The surface of Spherulin-3A covered by this antibody Fv is built largely from β-strands. Exposed phenylalanines and aliphatic side chains lie among charged and polar groups, and one strand offers its backbone for hydrogen bonding.

Target sequence: MSVCKGVSGNPAKGEVFLYKHVNFQGDSWKVTGNVYDFRSVSGLNDVVSSVKVGPNTKAFIFKDDRFNGNFIRLEESSQVTDLTTRNLNDAISSIIVATFESA

Starting design: VH: EVQLVESGGGLVKPGGSLRLSCAASGFDFEFYFMHWVRQTPEKRLEWVATIQPLINKTYFPDSVKGRFTISRDNAKNSLYLQMNSLRAEDTAVYYCARLVEGLRYDGSQDGDVWGQGTTVTVSS VL: DIVMTQTPLSLSVTPGQPASISCKSSQRLLDGFGDENLNWYLQKPGQSPQLLIYYASNRASGVPDRFSGSGSGTDFTLKISRVEAEDVGVYYCMQLVQYPFTFGGGTKVEIK

Predicted starting complex, target first:
Amino acid sequence: MSVCKGVSGNPAKGEVFLYKHVNFQGDSWKVTGNVYDFRSVSGLNDVVSSVKVGPNTKAFIFKDDRFNGNFIRLEESSQVTDLTTRNLNDAISSIIVATFESA
Amino acid sequence: EVQLVESGGGLVKPGGSLRLSCAASGFDFEFYFMHWVRQTPEKRLEWVATIQPLINKTYFPDSVKGRFTISRDNAKNSLYLQMNSLRAEDTAVYYCARLVEGLRYDGSQDGDVWGQGTTVTVSS
Amino acid sequence: DIVMTQTPLSLSVTPGQPASISCKSSQRLLDGFGDENLNWYLQKPGQSPQLLIYYASNRASGVPDRFSGSGSGTDFTLKISRVEAEDVGVYYCMQLVQYPFTFGGGTKVEIK
Repeated sequence: MSVCKGVSGNPAKGEVFLYKHVNFQGDSWKVTGNVYDFRSVSGLNDVVSSVKVGPNTKAFIFKDDRFNGNFIRLEESSQVTDLTTRNLNDAISSIIVATFESA
Repeated sequence: EVQLVESGGGLVKPGGSLRLSCAASGFDFEFYFMHWVRQTPEKRLEWVATIQPLINKTYFPDSVKGRFTISRDNAKNSLYLQMNSLRAEDTAVYYCARLVEGLRYDGSQDGDVWGQGTTVTVSS
Repeated sequence: DIVMTQTPLSLSVTPGQPASISCKSSQRLLDGFGDENLNWYLQKPGQSPQLLIYYASNRASGVPDRFSGSGSGTDFTLKISRVEAEDVGVYYCMQLVQYPFTFGGGTKVEIK
């Protein structure tokens, strides 16, 4: 499964941690692959307020399902403490997760 | 330096086919939307195709849908446009491009990159 | 499809004088993040288009501050506070809010 509820520590390569509240608080999910529609994951849709991205990992976070609508690109090892600074809090509906090798 | 270089243009008869190539360098090509944009002899700019990074979802205007195919080879940092059933109105300079789109969390943008263009002429 | 209408079609400007180019869209270009998805390009003679302004009002890197963009909704303007010889070419607006992406018809700027 590409999504598991509950995280600890920081994400490894290929992992993205999603958090319900700002500053990495509240319910959390580990994402290891693409999620076409957050509504297909219990409790995840429209709740995410902060994000951590693993090393050698990129994430594309979309407002609409199936990778549609506006998006934000997150680089490796990013820590997004508060999605409200981009009006994205509680609005994310899909995600692409990709890995790369260092040059 | 960030660079895009198109090739494969030429003269072709109506109904023919042509494949354009675009070589990318200087940026992490596989993580960007890539586009083809053409400029007609009348100097109008027309968007022709987009390919989404990673999942490779593709988009086309109705004028070329079903006739053109966009693809990418991330191992070779290359973008392609396969053009079939060519018509006189497809005559244009074809550019490959990386466009400013989406957002970065820190508010930064990478800017646009355009190639020099390759000329396609469809004529009897 | 969103129709982009540019005026004027051409503009002859005395060096050092201001210039203003209008771009009107048939639909609003505002996205879900609150940004106007309208870009401005300059194509100098013999060159590829180059980005001047993105998201209606943000200057691209390396673009002189004599270029500015403004507007919202369906009405957008590119201004050049003092036209220089290197500014000649064709200016285009482009919307990227929805497929198909569309360009304005262009405005040719030349020096008198």

All structures here are computed, and each outcome reflects how a prediction model rates the interface, with nothing measured. Numbering is sequential along each chain. Binder residues carry VH or VL, and unmarked residues belong to the target. Each mutant is made from the current lead, initially the starting design, and its mutations are kept only where stated.

VH L103V/R104E alters CDR-H3, where the leucine pairs its backbone with those of F71 and R73, and the arginine forms a salt bridge with E75 close to the like-charged R73. The mutant is predicted to be harmful. Valine keeps the pairing and touches I72 and R86, while glutamate bridges to R73 but lies near E75. Reversing the charge may merely exchange one repulsion for another, and VH D28 also loses its bridge to R73.

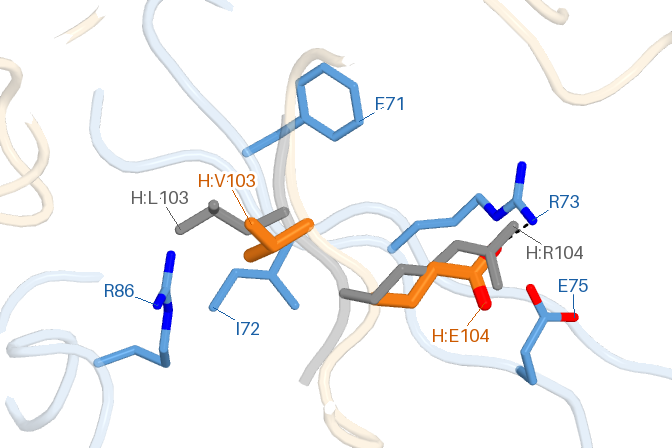
VH L103V/R104E beside F71, R73, E75 and R86, with old side chains gray, new ones orange and target residues blue. Throughout, dashed lines are the polar contacts of just the one model drawn; only those that persist from model to model count as bonds in the text.

In VH I55M/VL G32E, the original isoleucine rests on F67 and I96, and the glycine grazes K63 and N70. Predicted affinity falls. Methionine keeps the same partners, and glutamate lies against K63 and hydrogen-bonds to N70. These local contacts do not explain the decline, though the loss of the VH D28 salt bridges to K58 and R73 may contribute.

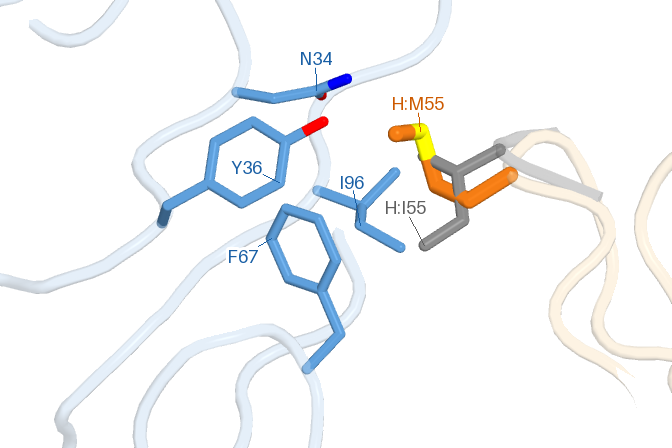
VH I55M with F67 and I96.

VH E101Y/VL F33H replaces a CDR-H3 glutamate that brushes F71 and a CDR-L1 phenylalanine seated among K63, N70, F71 and L88. By the model, this mutant is far less likely to bind. It cannot be placed reliably on the target, so its contacts offer no explanation.

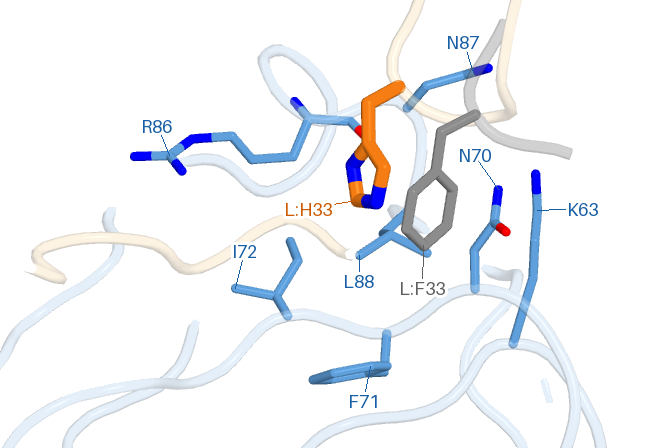
VL F33H with K63, N70, F71 and L88.

VL F33W enlarges that same ring beside K63, N70, F71 and L88. The mutation is predicted to be helpful, and the mutant becomes the current lead. Tryptophan retains those neighbours, reaches F62 and I72, and hydrogen-bonds to the backbone of A91. The indole offers more surface and an NH donor, which probably accounts for the gain in this setting.

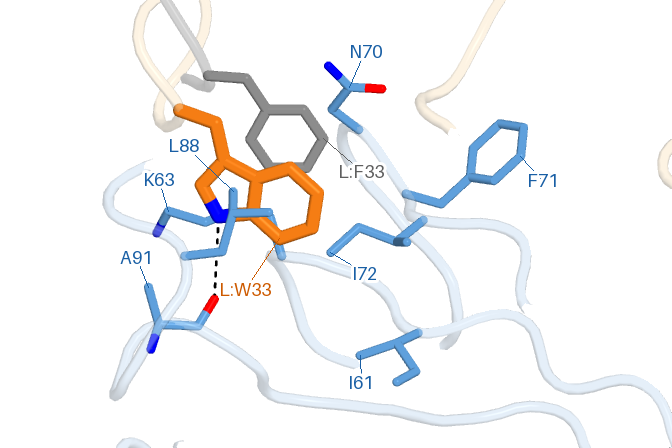
VL F33W with K63, F71, I72, L88 and A91.

VH E101Y/VL W33F changes the glutamate, now packed against F71, and removes the indole that reaches F62 and A91. The result is inferior by the score. Tyrosine still meets only F71, while phenylalanine contacts N70, F71, I72 and R86 and makes no bond to A91. Giving up the indole is a plausible cost, though the tyrosine may share the blame.

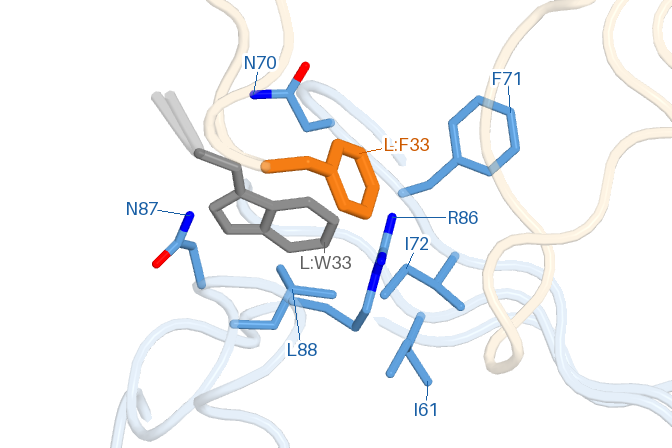
VL W33F with N70, F71, I72 and R86.

VH D28Q/VL W33D replaces the CDR-H1 aspartate that bridges to K58 and R73, along with the tryptophan lying on F71, I72 and L88. Together they are predicted to be damaging. Glutamine hydrogen-bonds to K58, and the new aspartate forms a salt bridge with K63 and a hydrogen bond with N70. Such polar links probably do not repay the lost aromatic packing.

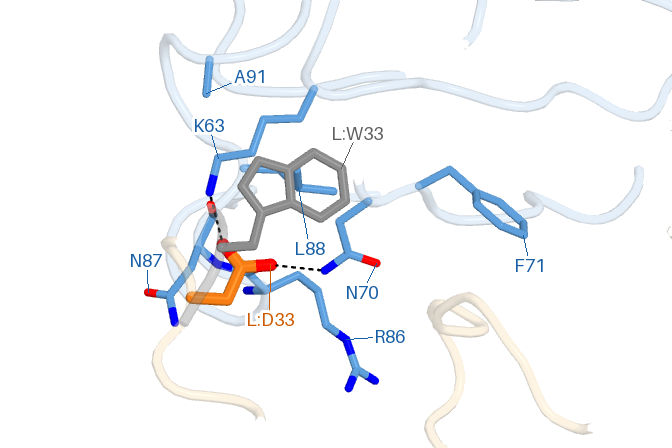
VL W33D with K63, N70 and N87.

In VH L103R/VL W33F, the outgoing leucine pairs with the target strand and leans on R86, and the tryptophan bonds to A91. Predicted affinity falls steeply. Arginine preserves the backbone pairing but leaves R86, and phenylalanine gives up F62 and A91. A positive charge near R86 may compound the loss of the indole.

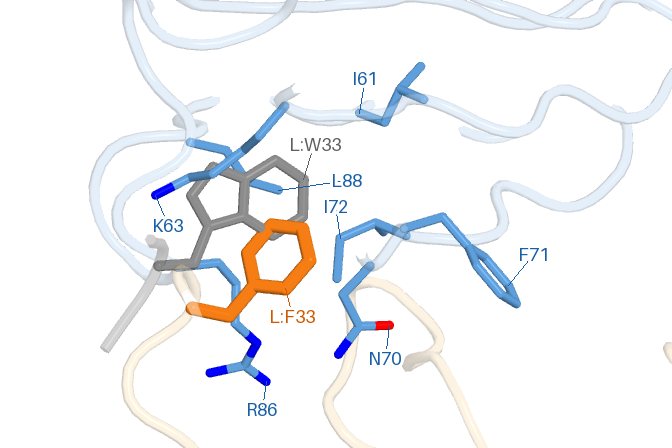
VL W33F with K63, F71, I72 and L88.

VH I55L/Y105A exchanges the isoleucine on F67 and I96 and a CDR-H3 tyrosine that covers V80 and bonds to the backbone of D82. The model finds this mutant less likely to bind. Leucine keeps the isoleucine's partners, whereas alanine only skims the surface around V80, which makes the truncation the likelier cause.

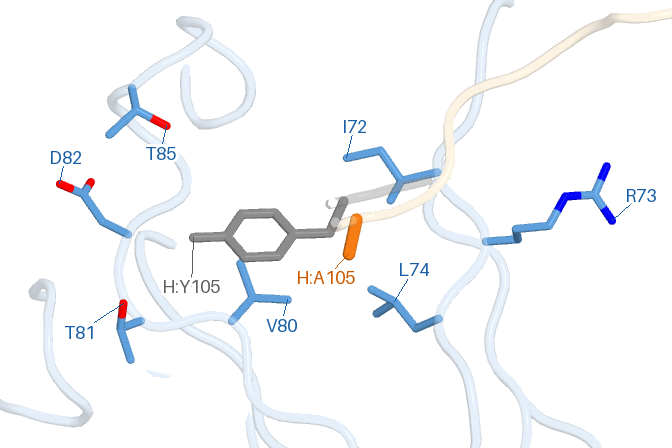
VH Y105A with L74, V80 and D82.

VH I55V/VL W33F trims both the side chain on F67 and I96 and the ring that extends to F62 and A91. The combination is predicted to be harmful. Valine still touches F67 and I96, but phenylalanine loses F62, K63 and A91, and VH Y105 releases D82. Sparser contact from the smaller ring may be responsible, although neither mutation is tested alone.

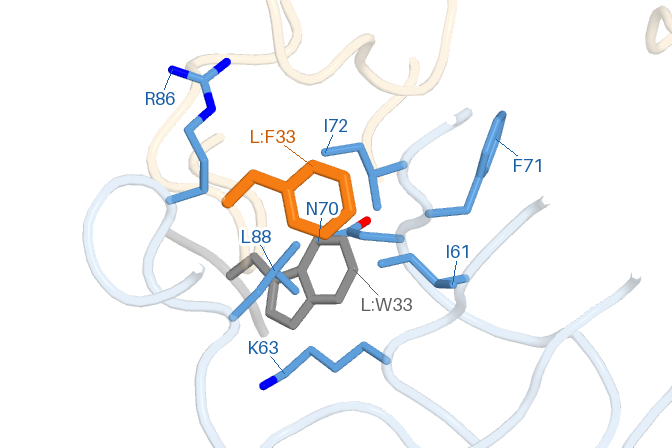
VL W33F with N70, F71, I72 and L88.

VH E101W puts an indole in place of the glutamate lying against F71. Predicted affinity drops. Tryptophan touches F71 without finding another partner, and VH L103 loses contact with R86. The extra bulk appears to earn nothing here and may disturb the rest of CDR-H3.

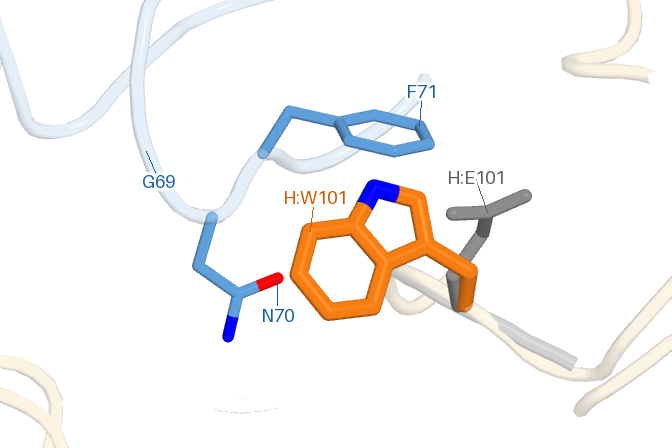
VH E101W with G69, N70 and F71.

VH D28V/G102F removes the carboxylate paired with K58 and R73 and adds a ring to a glycine that lightly touches N70 and F71. The mutant is predicted to be severely damaging, and no dependable model of the complex emerges. Lost charge pairing and crowding beside the target strand are both possible, but remain conjecture.

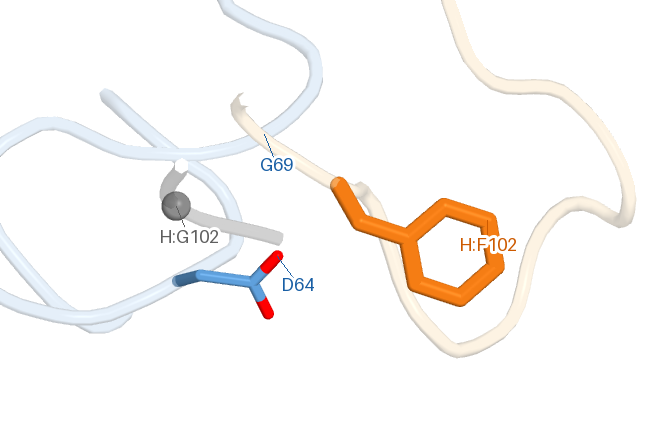
VH G102F near D64 and G69, with the old binder laid onto the new pose.

VH I55L/L103R changes the isoleucine on F67 and I96 and the strand-pairing leucine next to R86. By the score, it is inferior to the current lead. The new leucine keeps F67 and I96, while arginine holds the pairing, bonds to the backbone of R86 and touches L88. The contacts show no clear defect, though placing a cation beside R86 may carry a cost.

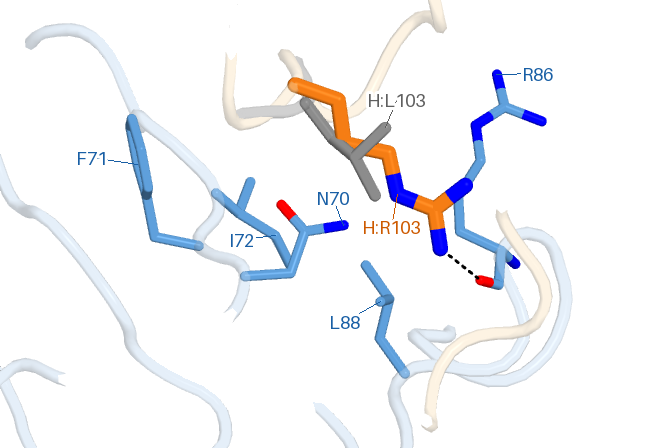
VH L103R with F71, R86 and L88.

VH D28Q/L103Y replaces the aspartate bridging to K58 and R73 and that same leucine beside R86. Predicted affinity rises, and both mutations join VL F33W in the current lead. Glutamine hydrogen-bonds to K58, and tyrosine keeps the backbone pairing while lying against I72 and R86. Elsewhere VH Y105 gains a bond to T81, and VL W33 loses F62 and A91. An aromatic ring may suit the neighbouring arginine, but the credit cannot be divided between the mutations.

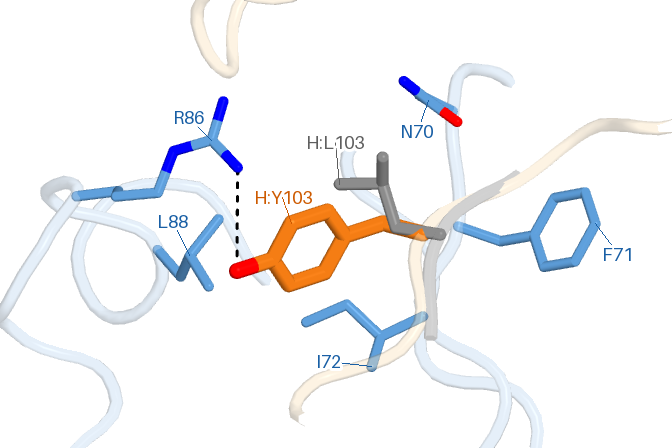
VH L103Y with F71, I72 and R86.

In VH F31W/VL G32Q, the original phenylalanine sits among K58, F60 and F100, its backbone bonded to R73, and the glycine just reaches K63. The model makes this mutant much less likely to bind. Tryptophan spreads toward L74 and bonds to E75, giving up F100 and the backbone bond, while glutamine rests on K63. The larger ring may fit the original niche poorly despite its wider reach, though the glycine replacement could also matter.

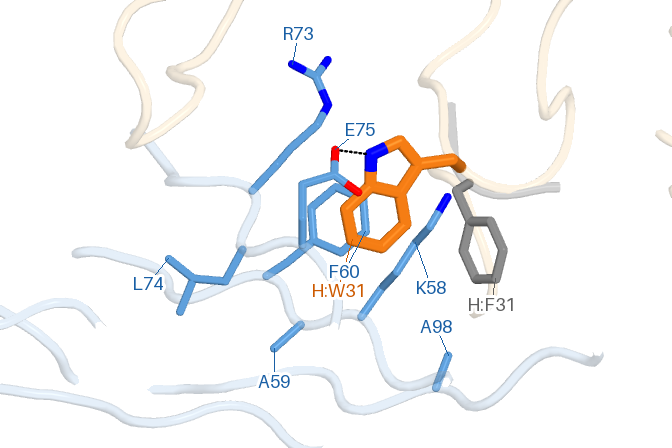
VH F31W with K58, F60, R73 and E75.

VH Y105D/VL W33F replaces the tyrosine on V80, T81 and D82 and the tryptophan around F71, I72 and L88. The pair is predicted to be tolerated, with essentially no change, and the current lead stands. Aspartate pairs its backbone with that of R73, touches L74 and bonds to S78, while VH Y32 and VH D110 gain polar links to R73. These may offset the missing tyrosine. Phenylalanine keeps most of the indole's remaining contacts.

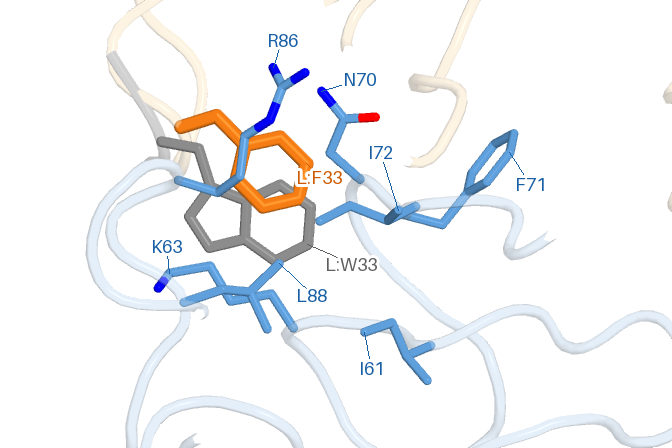
VL W33F with N70, F71, I72 and L88.

VH Q52R/E101W changes a CDR-H2 glutamine bonded to the backbone of F67, together with the glutamate on F71. Predicted affinity falls sharply. Arginine keeps the bond and reaches F62, but tryptophan hardly meets the target, and VH Y103 loses its backbone pairing with F71. Since VH E101W is also unfavorable alone, a disturbed CDR-H3 is a reasonable suspect, with the arginine's share unknown.

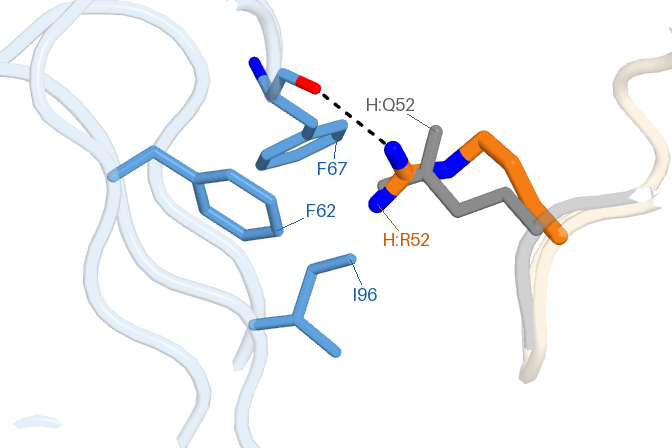
VH Q52R with F62, F67 and I96.

VH Y32D/I55W substitutes the tyrosine resting on R73 and the isoleucine on F67 and I96. The mutant is far inferior by the score. Aspartate forms a salt bridge with R73, but the binder shifts, tryptophan lands on N34, and CDR-H1 loses contacts with K58 and F60. The indole may be too large for a site where isoleucine, leucine, valine and methionine all stay seated.

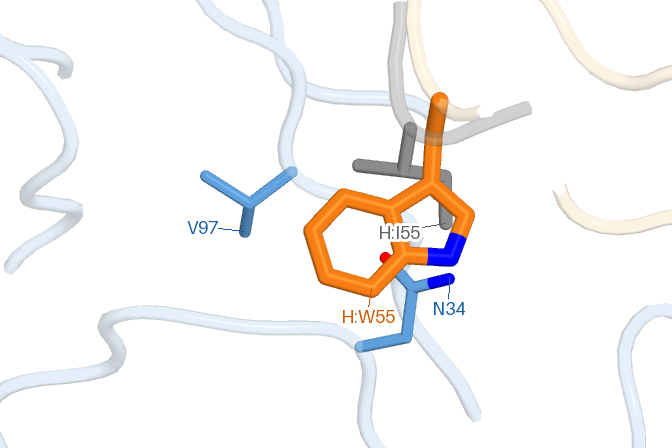
VH I55W near N34 and V97, with the old binder laid onto the new pose.

VH Q52M/VL W33F replaces the glutamine bonded to the backbone of F67 and the tryptophan among K63, N70, F71, I72 and L88. The pair is predicted to be advantageous and is carried forward. Methionine trades the hydrogen bond for packing against F62 and F67. Phenylalanine keeps the indole's neighbours, and its backbone bonds to R86. A flexible nonpolar chain plausibly suits the aromatic patch, and the indole may be dispensable once its F62 and A91 contacts are gone, but neither effect is isolated.

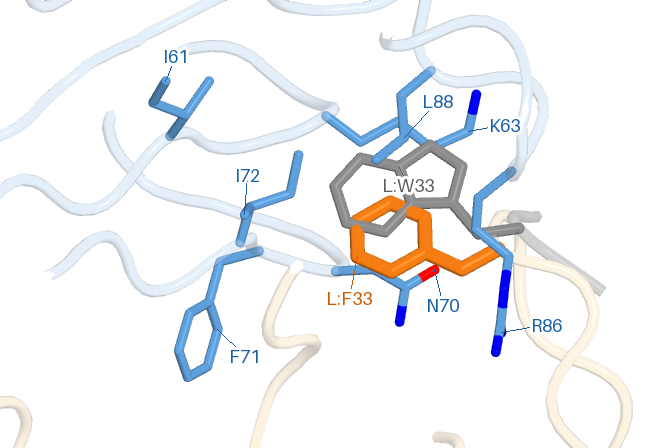
VL W33F with K63, F71, I72, R86 and L88.

This mutant is the best design overall, far superior to the start by the score and with a confidently modelled interface. It carries VH D28Q/Q52M/L103Y, with VL back at its starting sequence.

Final design: VH: EVQLVESGGGLVKPGGSLRLSCAASGFQFEFYFMHWVRQTPEKRLEWVATIMPLINKTYFPDSVKGRFTISRDNAKNSLYLQMNSLRAEDTAVYYCARLVEGYRYDGSQDGDVWGQGTTVTVSS VL: DIVMTQTPLSLSVTPGQPASISCKSSQRLLDGFGDENLNWYLQKPGQSPQLLIYYASNRASGVPDRFSGSGSGTDFTLKISRVEAEDVGVYYCMQLVQYPFTFGGGTKVEIK

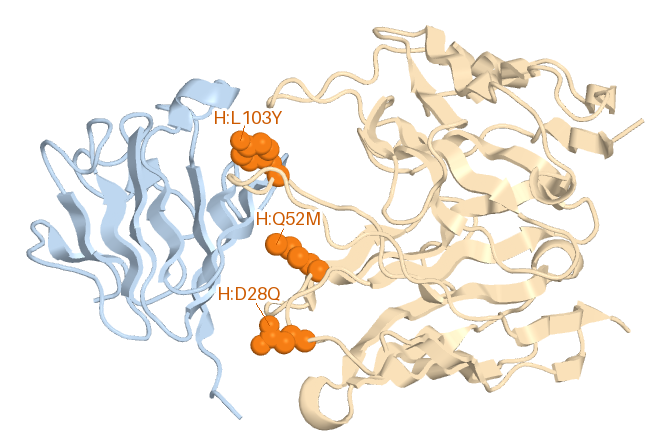
The final complex, with the target pale blue, the binder pale orange and the side chains of VH D28Q/Q52M/L103Y as orange spheres.

The predictions favor a binder that pairs its CDR-H3 backbone with F71 and R73 and surrounds that pairing with well-fitted nonpolar side chains. At VH 103 the favored design has tyrosine against I72, R86 and L88. VL 33 suits phenylalanine or tryptophan over F71, I72 and L88, depending on its neighbours. VH F31 covers F60 and F100, while VH M52, VH L54 and VH I55 supply medium-sized hydrophobic chains for F60, F62, F67 and I96. Polar contacts complete the site: VH Q28 with K58, VH K57 with N68, and VH R104 with E75. VH Y105 serves V80, T81 and D82, although an aspartate with other hydrogen bonds is tolerated in one pairing.

The predictions argue most directly against tryptophan at VH 101. On the weaker evidence of paired mutations, they also discourage tryptophan at VH 31 or VH 55, arginine at VH 103, alanine at VH 105, histidine or aspartate at VL 33, and replacing VH G102 or VL G32. A new salt bridge or a wider spread of contacts is no guarantee of a predicted gain, and fit to the aromatic surface and its strand appears to matter more.